The target is Destrin.

Target sequence: MASGVQVADEVCRIFYDMKVRKCSTPEEIKKRKKAVIFCLSADKKCIVVEEGKEILVGDVGATITDPFKHFVGMLPEKDCRYALYDASFETKESRKEELMFFLWAPEQAPLKSKMIYASSKDAIKKKFPGIKHEYQANGPEDLNRTCIAEKLGGSLIVAFEGSPV

Starting binder: GRRKRRRLKRESDRLIRVLQRFLASGLYTPEEEETLRFMVAFLRKHGALLESPDEDEAEVAYEAVRFAMKEVRKYLRELRRLAAARQ

Computed backbone of the complex, before any changes:
């Protein structure tokens, strides 16, 4: 018996490109996604890419100064979303880039939306093999550098997106 | 573990009965009743998954049910407030 929300092929392709593809030219690297937002389709049966809600690697340091702040600004106050964010951070010993999978479920989201997104999370995660970090945010207070650094490695994290934490 | 999931299942089942009492009361709008029916169906589905032999499936259901129950309780408090105000 079929049960649960489908995941659009484009969502899977974006994850693959963000996770596995190692771009070799500067132009290819600039077009790689830094962040992308997913949402439910209107009929609530499919997870799809939210049009116009992305950050490209080439935008960072050009049109976008603070990519994490920009990413947070793309999240709606009154509805849920999923997202992928390619976090750049540092420990004392190394610089790392790791994908984070987000569930944004703010207090002001409709109750049905919050429940559907919570129950569908497993289906979308199964399409993201090898992802290391999952983070649920229920309001803007959960989306600051300190909270994210704690999730990425706690006191071991010394910088997030180029700025000390 | 399995013991925590069984406890949550019992709590979820009790909350389903509360939701059904709200539905039976006749005090709420058709839209509110649709939301209540959605919540009953949600808790039944995910509550059953708490008993899955697949540990990963059961753990995902555990978090979903915990989250859902928190939201359901908030909604029921709001519905009580709205019903009182309609007096």
């Amino acid at each position: 018996m079929a049960s649960g929300v489908q995941v659009a092929d484009e969502v899977c392709r974006i994850f693959y490109d963000m996770k596995v593809r190692k771009c070799s030219t500067p132009e290819e690297i600039k077009k790689r996604k830094k962040a992308v937002i997913f949402c439910l389709s209107a009929d609530k049966k499919c997870i799809v890419v939210e049009e116009g809600k992305e950050i490209l690697v080439g935008d960072v340091g050009a049109t976008i100064t603070d990519p994490f702040k920009h990413f947070v600004g793309m999240l709606p106050e009154k509805d849920c979303r999923y997202a992928l964010y390619d976090a750049s951070f540092e420990t004392k010993e190394s610089r790392k880039e790791e994908l984070m999978f987000f569930l944004w479920a703010p207090e002001q989201a409709p109750l049905k939306s919050k429940m559907i997104y919570a129950s569908s999370k497993d289906a979308i995660k199964k399409k993201f093999p090898g992802i290391k970090h999952e983070y649920q945010a229920n309001g803007p207070e959960d989306l600051n550098r300190t909270c994210i650094a704690e999730k990425l490695g706690g006191s071991l994290i010394v910088a997030f997106e180029g700025s000390p934490v | 573990g399995r013991r925590k999931r069984r406890r949550l299942k019992r709590e979820s089942d009790r909350l389903i009965r509360v939701l059904q009492r709200f539905l039976a009361s006749g005090l709420y709008t058709p839209e509110e009743e649709e939301t209540l029916r959605f919540m009953v169906a949600f808790l039944r589905k995910h509550g059953a998954l708490l008993e899955s032999p697949d540990e990963d499936e059961a753990e995902v259901a555990y978090e979903a049910v915990r989250f859902a129950m928190k939201e359901v309780r908030k909604y029921l408090r709001e519905l009580r407030r709205l019903a009182a105000a309609r007096q």

All structures and binding effects here are model predictions, and experiments might show something different.

Problem 1. The starting binder is the first parent, the design a variant is made from and compared with. What does E71N, in its third helix, do?

Solution. Predicted binding is weaker, so E71 stays. This glutamate lies against target L111 and forms a salt bridge with target K114. Asparagine is shorter and uncharged, which probably costs that pairing, although the model cannot place the variant reliably.

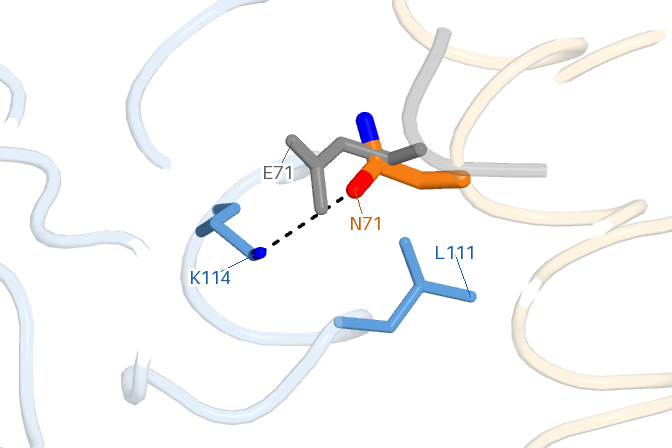
Binder mutation E71N, with the old side chain in gray, the new in orange, and target L111 and K114 in blue. Each close-up shows one of several predicted models, with close polar atoms joined by dashes; a bond that most other predictions lack is treated as absent in the text.

Problem 2. How does F38I, in the binder's second helix, fare?

Solution. It is predicted to be harmless but no help, and is not kept. Like phenylalanine, isoleucine contacts target K112, M115 and I116. The binder shifts, bringing its F42 against target A118 and its K45 into a salt bridge with target D122, which may offset the smaller side chain.

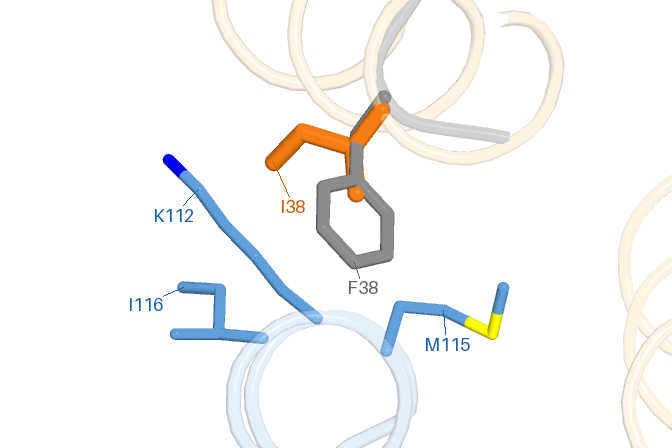
F38I with target K112, M115 and I116, the old binder overlaid on the new pose.

Problem 3. What follows from M39H/F42T, both in helix 2?

Solution. The variant is far less likely to bind, by the model, and is dropped. In the parent, M39 covers target L111 and M115, while F42 covers target M115 and S119. No dependable complex emerges. More polar side chains plausibly suit this greasy patch poorly, but either mutation could be responsible.

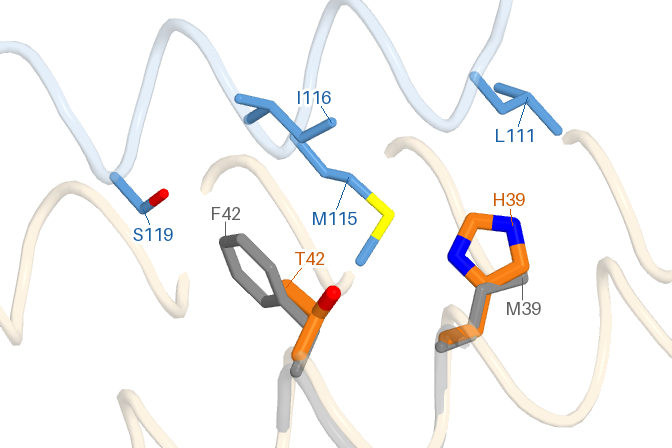
M39H/F42T overlaid on the parent's pose, with target L111, M115, I116 and S119.

Problem 4. Does R5G/F67Y, in helices 1 and 3, change predicted binding?

Solution. Predicted binding is about the same, and the parent stands. Binder position 5 has no lasting target contact with either side chain. Y67 preserves the phenylalanine's contact with target A118 and also reaches target K114, without evident benefit to the pair.

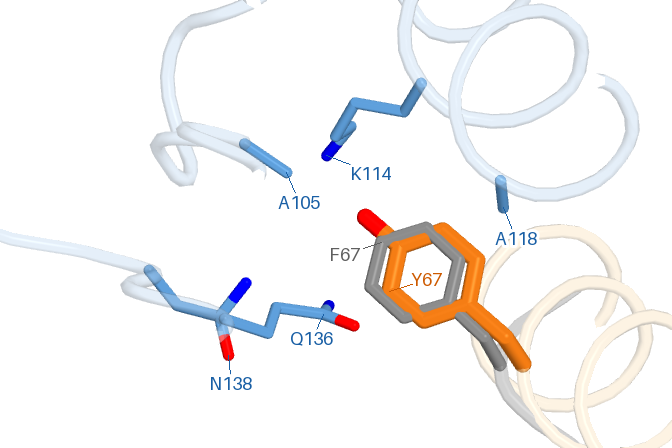
F67Y among target A105, K114, A118, Q136 and N138.

Problem 5. What is the effect of F38I/Y75N, spanning helices 2 and 3?

Solution. The pair is computed to be unfavorable and is discarded. Its placement on the target is uncertain. Since F38I alone is tolerated, suspicion falls on Y75N or the combination: the parent's tyrosine rests on target L111, which a short, polar asparagine may cover poorly.

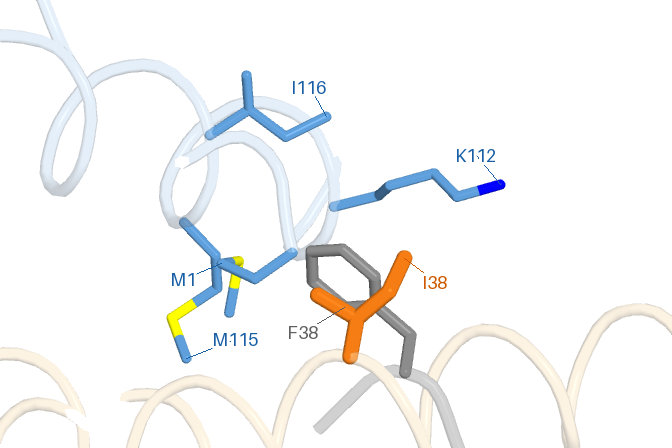
The F38I half of F38I/Y75N, with target M1, K112, M115 and I116.

Problem 6. How does F38L compare with the parent?

Solution. The model finds little difference, so F38 remains. Leucine keeps the contact with target M115 but loses those with K112 and I116. The binder moves and its F42 picks up target A118, perhaps compensating.

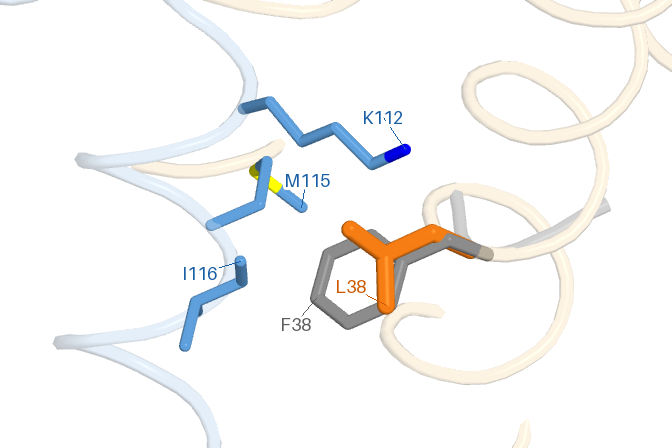
F38L with target K112, M115 and I116, the old binder overlaid on the new pose.

Problem 7. What happens with F38I/H46D, both in helix 2?

Solution. Predicted binding is much weaker, and neither mutation is kept. Binder H46 only grazes target S119, and the variant has no trustworthy pose, so contacts explain little. Given the tolerance for F38I alone, aspartate at 46 is the likely liability, at least in this pairing.

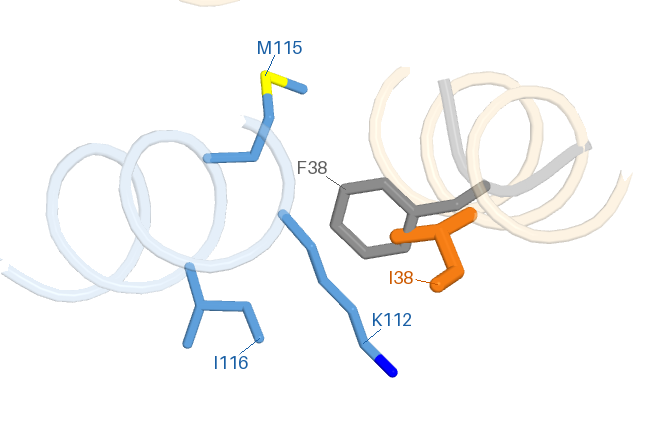
The F38I half of F38I/H46D, with target K112, M115 and I116.

Problem 8. K74H/Y75E changes two neighbors in helix 3. What results?

Solution. Together they are computed to be neutral, leaving the parent in place. H74 gives up the lysine's salt bridge with target E107, but also removes a positive charge near target K114, and these effects may cancel. E75 still leans on target L111, presumably through its methylene groups.

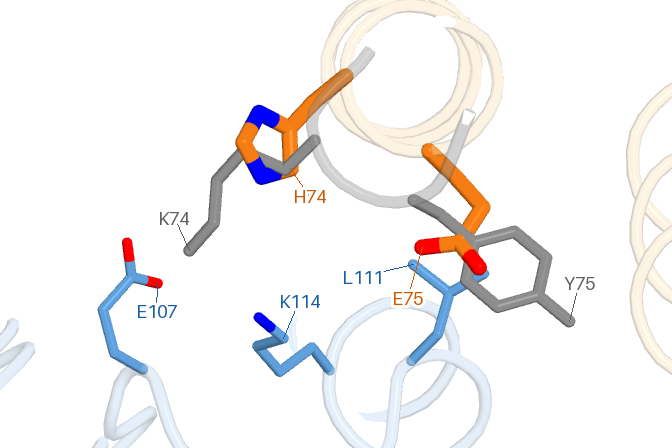
K74H/Y75E beside target E107, L111 and K114.

Problem 9. What does F38G do?

Solution. It is predicted to be very harmful and is rejected. Glycine has no side chain to lay across target K112, M115 and I116, and the model settles on no clear pose. Since isoleucine and leucine both serve, this position seems to need hydrophobic bulk. Glycine may also loosen helix 2.

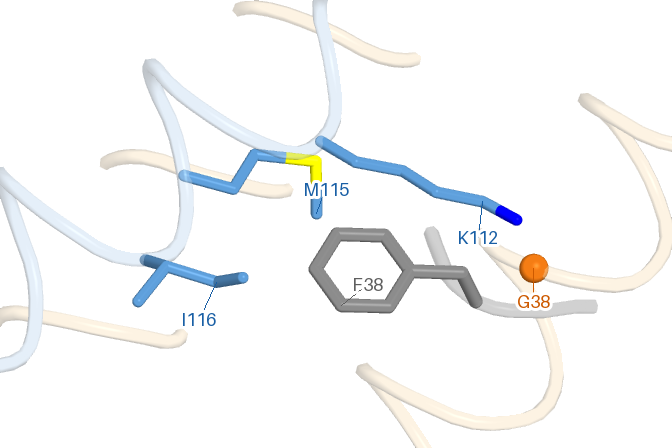
F38G facing target K112, M115 and I116.

Problem 10. How does F67Y/A68V, in helix 3, fare?

Solution. Predicted binding is stronger, and this variant becomes the parent. Binder A68 scarcely reaches target M115, whereas valine packs against it, plausibly filling a hydrophobic gap. Y67 again adds target K114 to its contact with A118. It did so without benefit in variant 4, but A68V is not tested alone, so the credit goes to the pair. The gain comes despite binder E57 now approaching the similarly charged target D122.

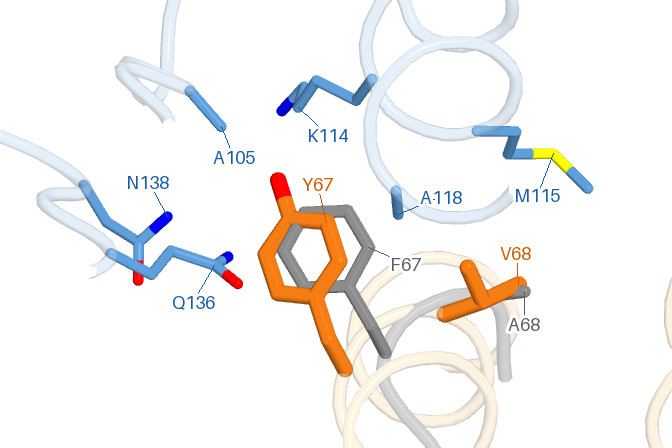
F67Y/A68V with target A105, K114, M115, A118, Q136 and N138.

Problem 11. On this parent, what is the effect of T35Y/E71D?

Solution. By the model, binding is far less likely, so both are dropped. Binder T35, in helix 2, just brushes target L111 and K112, while binder E71 lies against target L111 and K114 and pairs with the lysine's charge. Tyrosine might crowd the interface or aspartate might alter that packing, but without a credible pose the cause stays open.

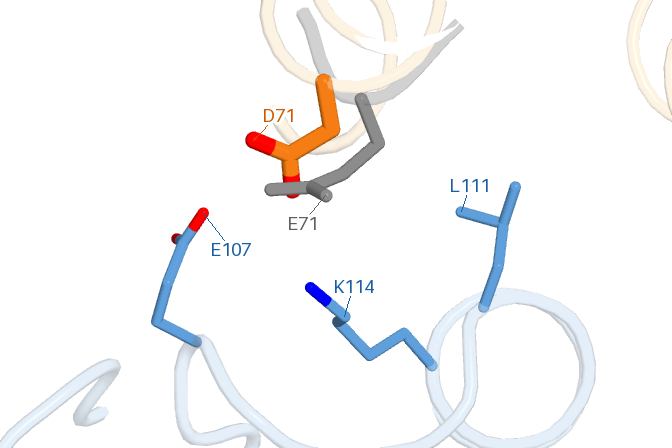
E71D with target E107, L111 and K114, the variant overlaid on the parent's pose.

Problem 12. What comes of E57I/V60I, early in helix 3?

Solution. The pair is predicted to be harmful and is not carried forward. I57 removes the negative charge near target D122 and makes no steady contact, while I60 touches D122 as valine does. Relieving a repulsion ought to help, so the contacts do not explain this result.

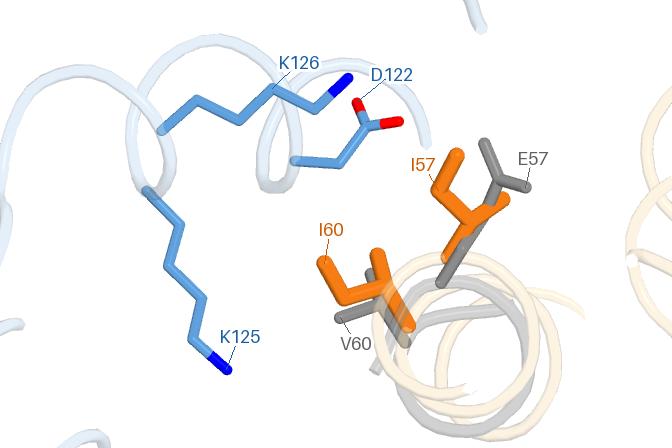
E57I/V60I near target D122, K125 and K126.

Problem 13. How does A64V, also in helix 3, affect the design?

Solution. It is computed to be highly favorable and joins the parent. Alanine barely meets target A118, whereas valine sits against target S119. The small side chains on this stretch of the target helix probably leave room that valine fills. Two like-charge encounters also disappear: binder E57 with target D122, and binder K74 with target K114.

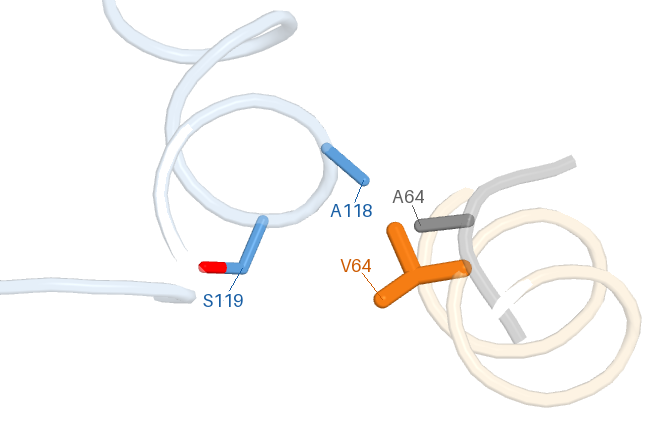
A64V opposite target A118 and S119.

Problem 14. What does H46M do in helix 2?

Solution. Predicted binding weakens, so histidine stays. In this parent, H46 touches target A2 and hydrogen bonds to its backbone. Methionine keeps the touch but loses the bond, which suggests that hydrophobic contact is an incomplete substitute for histidine. A new contact between binder V64 and target A118 does not make up the difference.

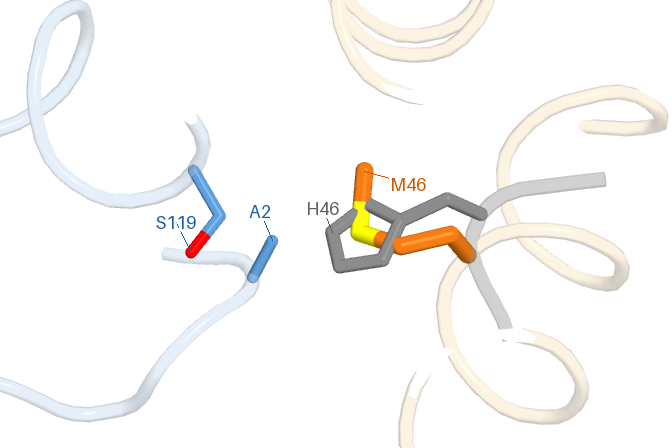
H46M with target A2 and S119.

Problem 15. How does M39F/H46S compare with the parent?

Solution. It is computed to be strongly unfavorable and is set aside. F39 contacts target L111 and M115 as methionine does, but S46 loses both the packing and the hydrogen bond with target A2. Binder E71 also stops packing against target K114. Losing histidine may contribute, as may the rigid ring at 39, but their shares cannot be separated.

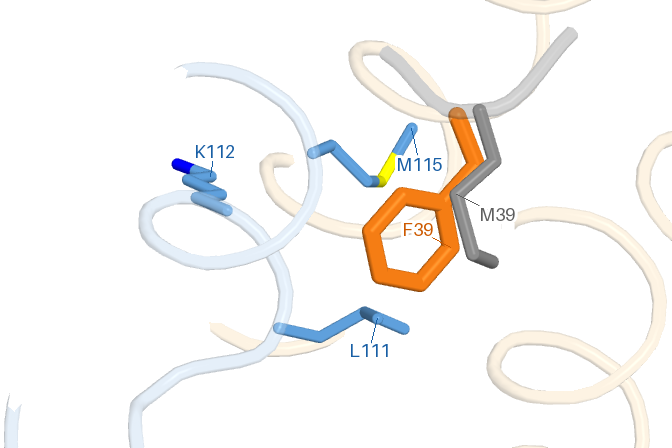
The M39F half of M39F/H46S, with target L111, K112 and M115.

Problem 16. What is the outcome of M39T/D56H, in helices 2 and 3?

Solution. The pair is predicted to be helpful, and both enter the parent. Binder D56 has no stable target contact, whereas H56 hydrogen bonds to target D122, a sensible partner for histidine. T39 retains target M115 but lets go of L111, which binder V72 now contacts. Neither mutation is tested separately, so the source of the gain is uncertain.

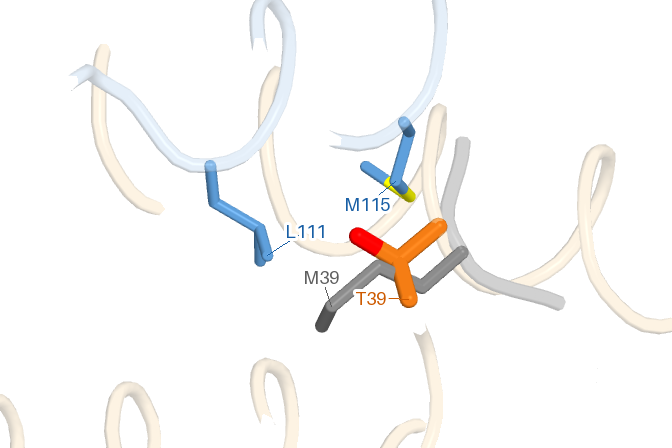
The M39T half of M39T/D56H, with target L111 and M115.

Problem 17. What happens with H46V/E71D?

Solution. The model makes this variant less likely to bind, and the parent is retained. H46 here only skims target A2 and S119, while V46 rests on A2, and binder V60 gains target M1. Like glutamate, D71 packs and forms a salt bridge with target K114 while lying near the negative target E107. These contacts offer no clear reason for the loss.

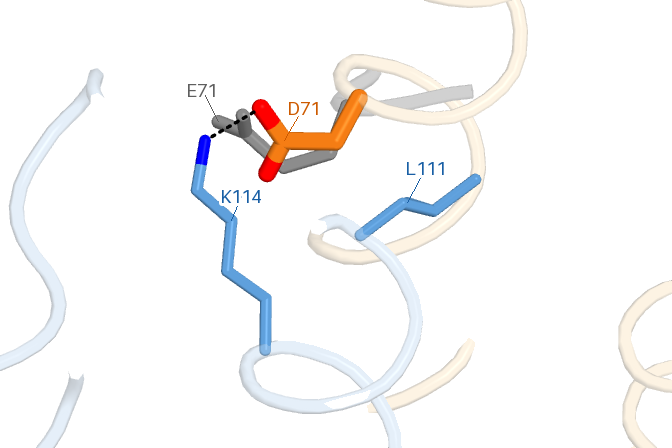
The E71D half of H46V/E71D, with target L111 and K114.

Problem 18. What does Y28L/L50S, in a loop and helix 2 respectively, do?

Solution. Predicted binding is essentially unchanged, and the pair is not adopted. Neither position engages the target consistently before or after mutation, which probably explains the indifference.

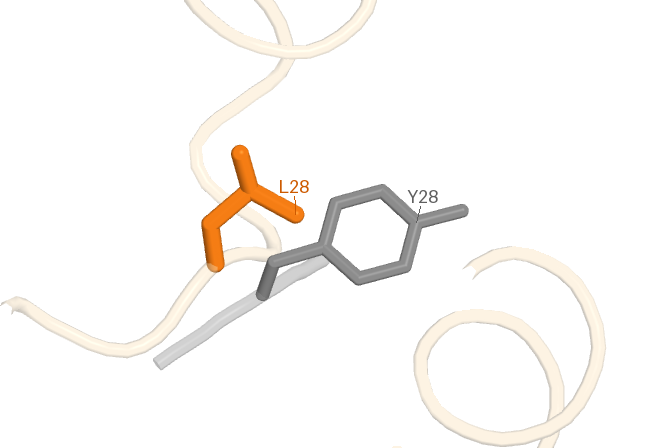
Y28L, with no target residue close enough to draw.

The best design overall is variant 16, which carries M39T/D56H/A64V/F67Y/A68V and has far stronger predicted binding than the start.

Final sequence: GRRKRRRLKRESDRLIRVLQRFLASGLYTPEEEETLRFTVAFLRKHGALLESPDEHEAEVAYEVVRYVMKEVRKYLRELRRLAAARQ

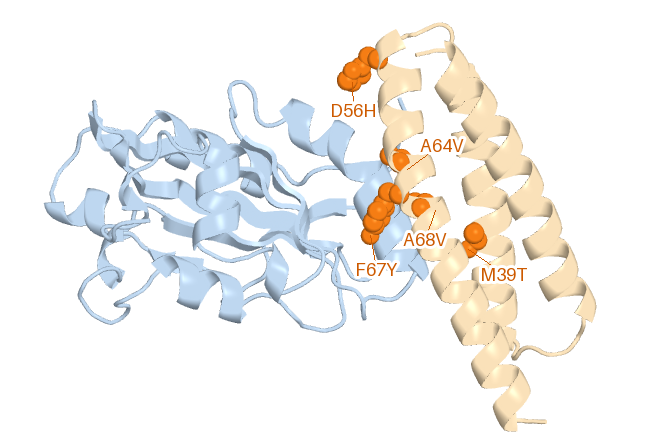
The whole final complex, with Destrin pale blue, the binder pale orange, and side chains that differ from the start as orange spheres.

The predictions favor a binder whose second and third helices cover the target helix from L111 to S119 with largely hydrophobic side chains. Binder position 38 needs bulk, supplied by phenylalanine, isoleucine or leucine. It surrounds target M115 together with binder T39, F42 and V68, while binder T35, V72 and Y75 cover target L111. Valine at 64, facing the small target residues A118 and S119, is the clearest single gain, and Y67 with V68 is favored as a pair.

Around this core, the model prefers specific polar residues on the binder: glutamate at 71 to pair with target K114, histidine at 46 near target A2, and, in combination with T39, histidine at 56 facing target D122. It disfavors glycine at 38, asparagine at 71 and every tested variant that replaces H46. The pairs M39H/F42T, F38I/Y75N, T35Y/E71D and E57I/V60I are also predicted to be harmful, though the blame within each remains unsettled.